# Side-chain changes in a nanobody against a GntR-type helix-turn-helix domain

The starting design was a 124-residue nanobody (VHH) that could not be placed on its target with any confidence. The target was the GntR-type helix-turn-helix domain of a putative transcriptional regulator of 2-aminoethylphosphonate degradation operons from Salmonella typhimurium.

Target sequence: IPQYLLIKAQLQARIQSGALKSGDKLPSERELCAIFNTTRITIRESLAQLESSGLIWRADRRGWFVTPE

Starting nanobody sequence: QVQLQESGGGLVQPGGSLRLSCAASGFTLVWYPMSWVRQAPGEGREWVSGISGFEGITDYADSVKGRFTIARDNVKNTLYLLMDSLKSDDTAVYYCAKTDTGKDSRNLYDVDSWGQGTQVTVSS

Here is the predicted structure of the unmutated complex.
Amino acid sequence: IPQYLLIKAQLQARIQSGALKSGDKLPSERELCAIFNTTRITIRESLAQLESSGLIWRADRRGWFVTPE
Amino acid sequence: QVQLQESGGGLVQPGGSLRLSCAASGFTLVWYPMSWVRQAPGEGREWVSGISGFEGITDYADSVKGRFTIARDNVKNTLYLLMDSLKSDDTAVYYCAKTDTGKDSRNLYDVDSWGQGTQVTVSS
């Protein structure tokens, strides 16, 4: 299973369980690379998939946030 | 404005149990390695237990393995230490610690925030 799909699934599960709450700010992409021990490209792919699913959104220059319910 | 607030300490007899809590604010706990570190009177700081960022892999100092359990509640943004079979040697101030992303909580140099501590006293 591609790593970006595993990361997407892990983040989605945390959002759906409430461990990551509506409106929470995600760590930076650099921090996410350190957390998941992976590349920037992999993180960006995972985040793009979550954005496409409506689970997170990007505030320009401020980073990624969990979508309000 | 990261804050860590420990509670649950107290006086307990040998063989007894306590649950320590660490309420975190100003950050989302699940992202960061978290740990419990204790300091007995006149001694240096001793790492007790840690839980890794995100995956939640736990580890323990040999002196507490099998007796203590670290846990986190990501919804309540709270870290716990469940202490069983307490001994007089466990008497110490227990601190909650937040470690930088991607770092090992065993390296106390990488701790970026400490709580104020909660006293645990095990007396015969």
């Amino acid at each position: 299973i591609p790593q970006y799909l595993l990361i997407k699934a892990q983040l989605q599960a945390r959002i759906q369980s409430g461990a990551l709450k509506s409106g929470d700010k995600l760590p930076s992409e650099r921090e996410l690379c350190a957390i998941f021990n992976t590349t920037r490209i992999t993180i960006r792919e995972s985040l793009a998939q979550l954005e496409s699913s409506g689970l997170i959104w990007r505030a320009d220059r401020r980073g990624w946030f969990v979508t309000p319910e | 404005q990261v804050q860590l607030q420990e509670s649950g300490g107290g006086l307990v007899q040998p063989g007894g149990s306590l649950r320590l809590s660490c309420a975190a604010s100003g950050f989302t706990l699940v992202w960061y390695p978290m740990s419990w570190v204790r300091q007995a009177p006149g001694e240096g700081r001793e790492w007790v237990s840690g839980i890794s960022g995100f995956e939640g892999i736990t580890d323990y100092a040999d002196s507490v393995k099998g007796r203590f359990t670290i846990a986190r509640d990501n919804v309540k943004n709270t870290l716990y230490l469940l202490m069983d079979s307490l001994k007089s040697d466990d008497t110490a101030v227990y601190y909650c610690a937040k470690t930088d992303t991607g770092k090992d909580s065993r390296n106390l140099y990488d701790v970026d925030s400490w709580g104020q501590g909660t006293q645990v006293t095990v007396s015969s």

All structures were predicted, and every binding outcome was computed from them rather than measured. Residues are numbered sequentially along each chain, without an antibody numbering scheme. Each variant was built on the running best and compared with it.

## The CDR1 loop

The first variant, W31F, shortened the aromatic side chain of Trp31 in CDR1, whose partners were unknown because the starting pose was uncertain. Predicted affinity was lower, and the change was dropped. The nanobody still lacked a reliable placement, so no contact could explain the loss.

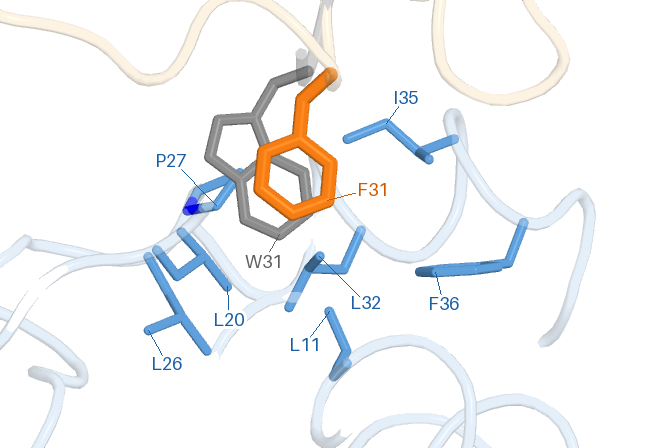
W31F is shown with the old side chain in gray, the new one in orange and target residues, including Leu11, Leu20, Pro27 and Ile35, in blue. In every panel, a dashed line is a polar contact in that particular model; a bond that most other predictions lack is treated as absent in the text.

Y32N replaced the neighbouring Tyr32, likewise without assignable contacts, with a smaller amide. Computed binding stayed about level, and the starting design remained the running best. With the pose still unresolved, the variant said little about what this position needed.

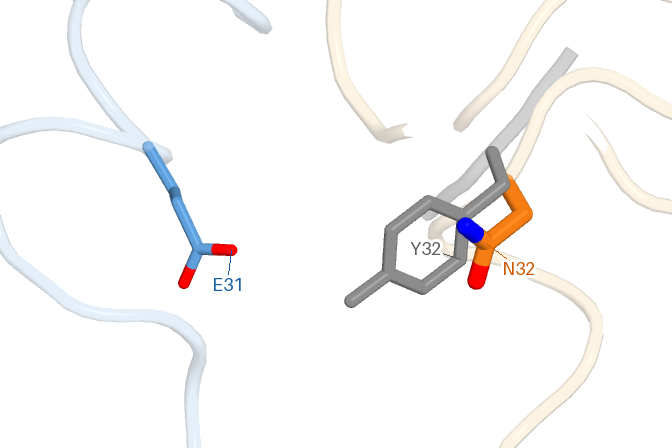
Y32N is shown beside target Glu31.

V30D/W31F combined an acidic residue in place of Val30 with the phenylalanine tried earlier; neither original residue had known partners. The pair was expected to enhance affinity and became the running best. The model now settled into a defined pose, in which Asp30 formed a salt bridge with target Arg14 and Phe31 lay against a hydrophobic patch of target Leu11, Leu20, Pro27 and Ile35. Since W31F alone had been unfavorable, the aspartate probably made the difference, perhaps by anchoring the loop so that the ring could reach the patch. V30D was not tested with Trp31.

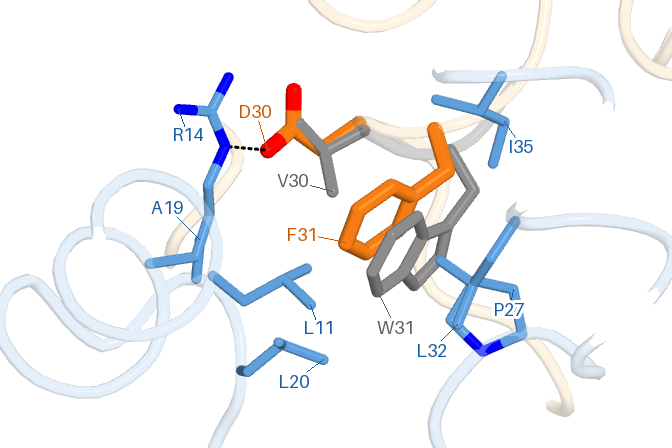
V30D/W31F is shown with target residues including Leu11, Arg14, Leu20, Pro27 and Ile35.

## The loops around target Ile35

In F54L/D100P, leucine replaced Phe54 of CDR2, which had rested against target Gln10, Arg14, Ile35 and Phe36 and hydrogen-bonded to Arg14 through its backbone. Proline replaced Asp100 of CDR3, which had no consistent partner. Predicted affinity was essentially unchanged, and neither change was kept. Leu54 touched only Ile35 and Phe36, and Pro100 made no lasting contact. Elsewhere, Phe31 exchanged target Leu20 for Arg14, Thr101 reached target Ala34, and Tyr32 lost its hydrogen bond and packing with target Glu31. Gains and losses may have cancelled, but the two changes could not be judged separately.

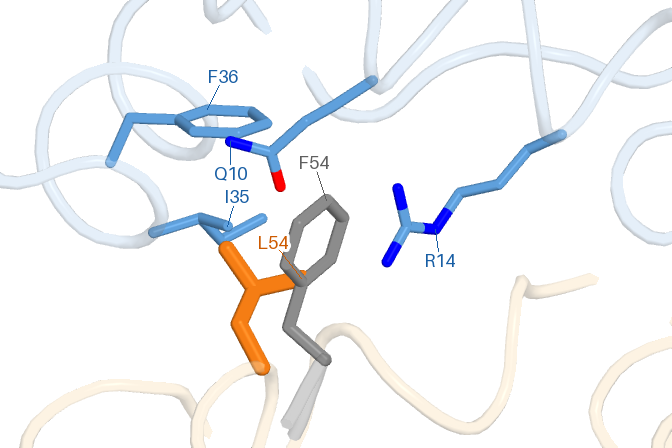
F54L is shown with target Gln10, Arg14, Ile35 and Phe36.

D30L/T101Y removed the aspartate paired with target Arg14 and enlarged Thr101 of CDR3, which had touched target Glu31 and Ile35. Computed binding went down, so the variant was set aside. Its placement on the target was uncertain. Loss of the salt bridge, crowding by the tyrosine, or both could have been responsible.

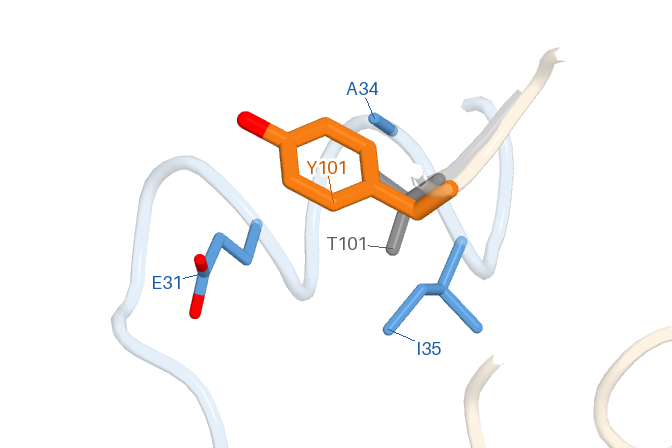
T101Y is shown with target Glu31, Ala34 and Ile35.

F54I put a branched aliphatic side chain where the ring of Phe54 had met target Gln10, Arg14, Ile35 and Phe36. The variant was expected to bind about as well as the running best and was not adopted. Ile54 kept the packing except at Gln10, but lacked the backbone hydrogen bond. Asp30 and Phe31 gained packing against target Arg14, and Thr101 against Ala34, while Thr28 lost target Leu20 and Tyr32 lost Glu31. An aromatic ring therefore seemed dispensable at position 54.

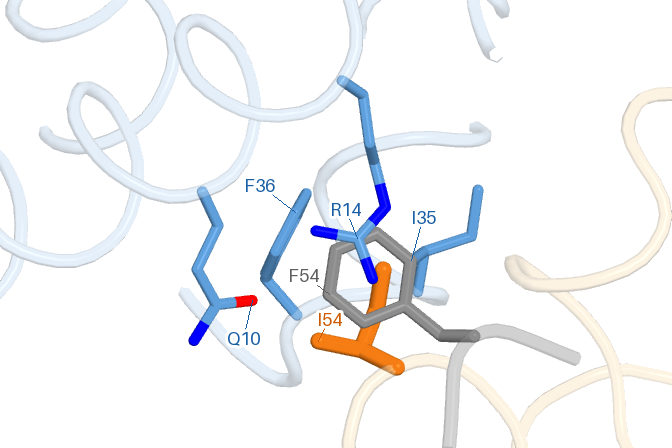
F54I is shown among target Gln10, Arg14, Ile35 and Phe36.

T101A trimmed the threonine lying against target Glu31 and Ile35 to a methyl group. Predicted affinity was much higher, and the change was carried forward. Ala101 touched the same residues, so the gain did not come from new partners. More likely, alanine fitted closely against the target helix, where threonine had to accommodate a branch and a partly buried hydroxyl.

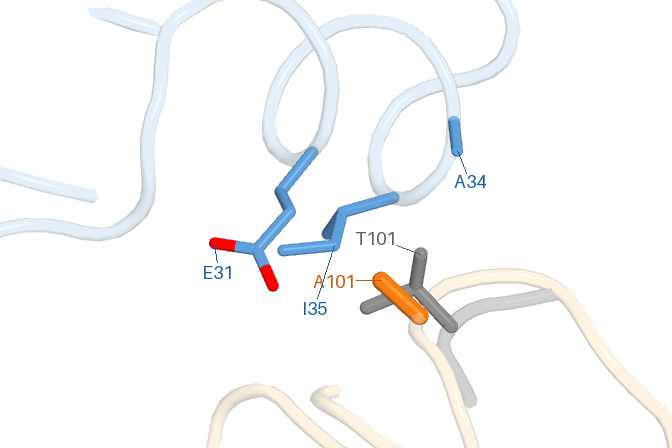
T101A is shown beside target Glu31, Ala34 and Ile35.

A101F then placed an aromatic ring at the alanine's point of contact with target Glu31 and Ile35. This variant was expected to be a far weaker binder, and Ala101 stayed. The complex could no longer be modelled reliably, consistent with a space too tight for the ring.

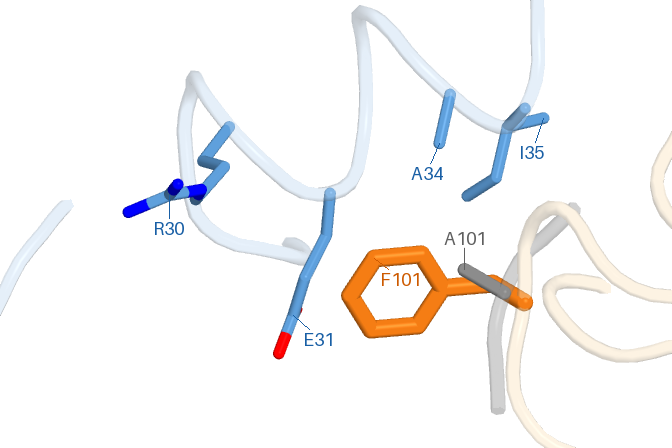
A101F is shown with target Arg30, Glu31, Ala34 and Ile35.

## Positions 54 and 28

F54Y added a hydroxyl to Phe54, which in the running best still lay against target Gln10, Arg14, Ile35 and Phe36. The change was expected to reduce affinity and was discarded. Yet Tyr54 preserved that packing, hydrogen-bonded to the side chain and backbone of Gln10, and bonded to Arg14 through its own backbone. Asp30 also packed against target Arg14, and framework Asn74 against target Ala19. These contacts did not explain the decline, although the new bonds may have failed to repay the cost of stripping water from the hydroxyl.

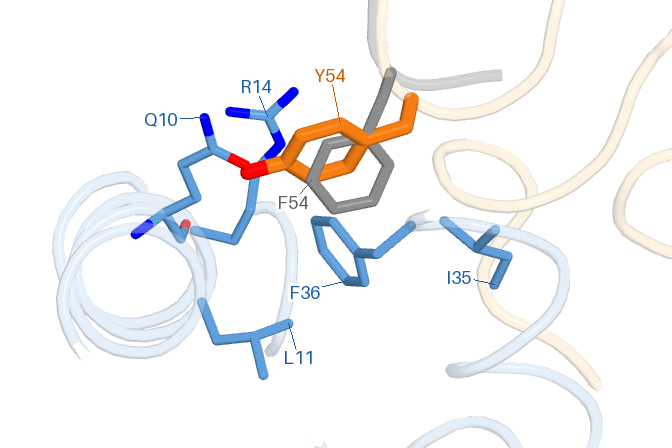
F54Y is shown with target Gln10, Leu11, Arg14, Ile35 and Phe36.

T28F enlarged Thr28 of CDR1, whose partner had been target Leu20. Computed binding fell, and the threonine was retained. Phe28 extended across target Leu20, Asp24 and Pro27. Asp30 and Phe31 gained packing with target Arg14, and Tyr32 with Ile35, but Ala101 lost Glu31. The ring may have shifted the nanobody or sat poorly beside the charged Asp24; as with tyrosine at position 54, broader contact did not raise predicted affinity.

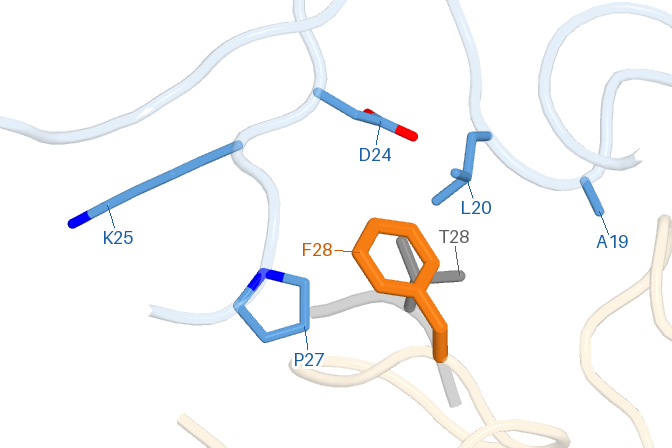
T28F is shown with target residues including Leu20, Asp24 and Pro27.

## The CDR3 and CDR2 loops

S105A/V111I altered Ser105 and Val111, CDR3 residues with no persistent contact with the target. Predicted affinity hardly moved, leaving the running best as it was. Neither replacement engaged the target, which probably explained the tolerance. The nanobody's Asp100 came near the similarly charged target Glu31 without an evident net cost.

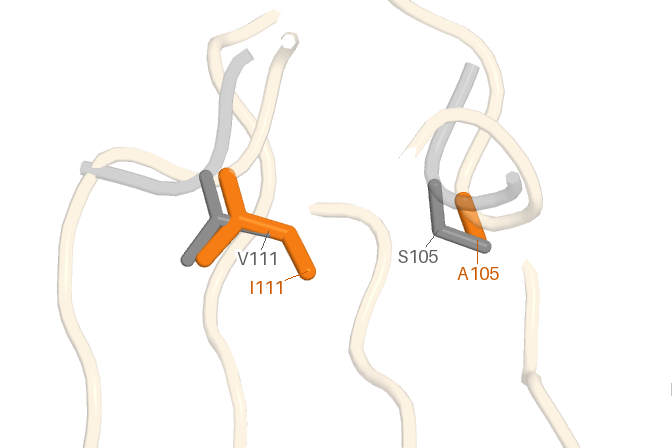
S105A/V111I is shown, with no target residue near enough to draw.

F54L was next made alone, with Ala101 now present, again replacing the ring that spanned target Gln10, Arg14, Ile35 and Phe36. Computed binding went up, and this variant became the running best. Leu54 confined itself to the hydrophobic Ile35 and Phe36, while Asp30 and Phe31 both gained packing against target Arg14. The smaller side chain may have let the arginine settle against CDR1, although similar packing had appeared with F54I without benefit. The earlier, neutral F54L variant had carried both Pro100 and Thr101, and either could have masked the advantage.

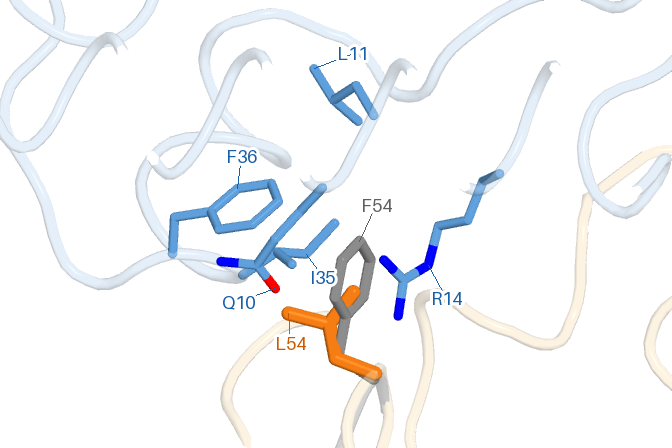
F54L is shown among target Gln10, Leu11, Arg14, Ile35 and Phe36.

A101L lengthened the side chain facing target Glu31 and Ile35 while keeping it aliphatic. Predicted affinity was much lower, and the change was rejected. Leu101 touched the same residues, but Tyr32 lost its hydrogen bond and packing with Glu31, and Asp30 lost its packing against target Arg14. The extra bulk probably propped the neighbouring loop away from the target.

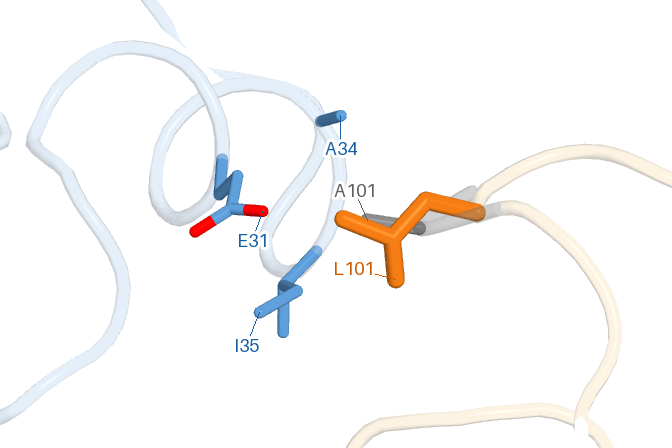
A101L is shown beside target Glu31, Ala34 and Ile35.

A101H substituted a polar ring for the same methyl group beside target Glu31 and Ile35. Computed binding dropped sharply, so alanine again remained. His101 met target Ala34 and Ile35 but not Glu31, Tyr32 lost its hold on Glu31, and Asp100 approached that like-charged residue. Taken with leucine and phenylalanine, histidine suggested that size mattered more than polarity here.

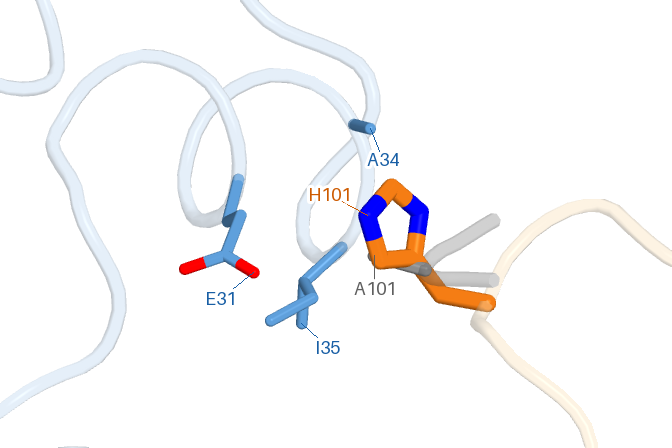
A101H is shown with target Glu31, Ala34 and Ile35.

K103P introduced proline at Lys103, a CDR3 residue without a stable partner on the target. The change was expected to reduce affinity greatly and was not kept. Pro103 also stayed clear of the target, while Asp100 drew near target Glu31 and Asp30 lost its packing against Arg14. These shifts hardly accounted for so large an effect. Proline may have distorted the loop carrying Ala101, or the lysine's charge may have helped offset nearby acidic groups.

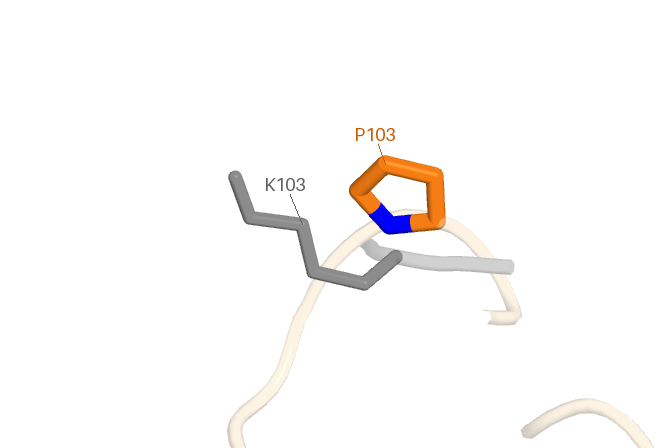
K103P is shown, with no target residue close enough to appear.

## The assembled interface

The best design overall carried V30D/W31F/F54L/T101A. It was expected to be a far stronger binder than the starting design, and its interface was predicted with confidence.

Its sequence was: QVQLQESGGGLVQPGGSLRLSCAASGFTLDFYPMSWVRQAPGEGREWVSGISGLEGITDYADSVKGRFTIARDNVKNTLYLLMDSLKSDDTAVYYCAKTDAGKDSRNLYDVDSWGQGTQVTVSS

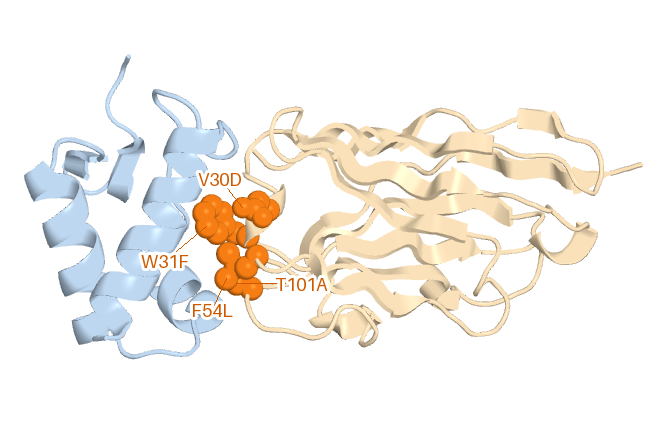
The whole complex is shown with the target in pale blue, the nanobody in pale orange and the side chains changed by V30D/W31F/F54L/T101A as orange spheres.

The predictions favored a binder whose CDR1 paired an acidic residue at position 30 with target Arg14 and laid Phe31 across target Leu11, Arg14, Leu20, Pro27 and Ile35. They also favored leucine at position 54, against target Ile35 and Phe36, and above all a side chain as small as alanine at position 101, against target Glu31 and Ile35. Supporting contacts came from Thr28 on target Leu20, Tyr32 hydrogen-bonded to target Glu31, and the backbone of framework Val75 bonded to target Lys21. The predictions argued against bulk at position 101, tyrosine at 54, phenylalanine at 28 and proline at 103. On this surface, they preferred compact, closely fitting side chains beside a salt bridge to larger ones that reached more of the target.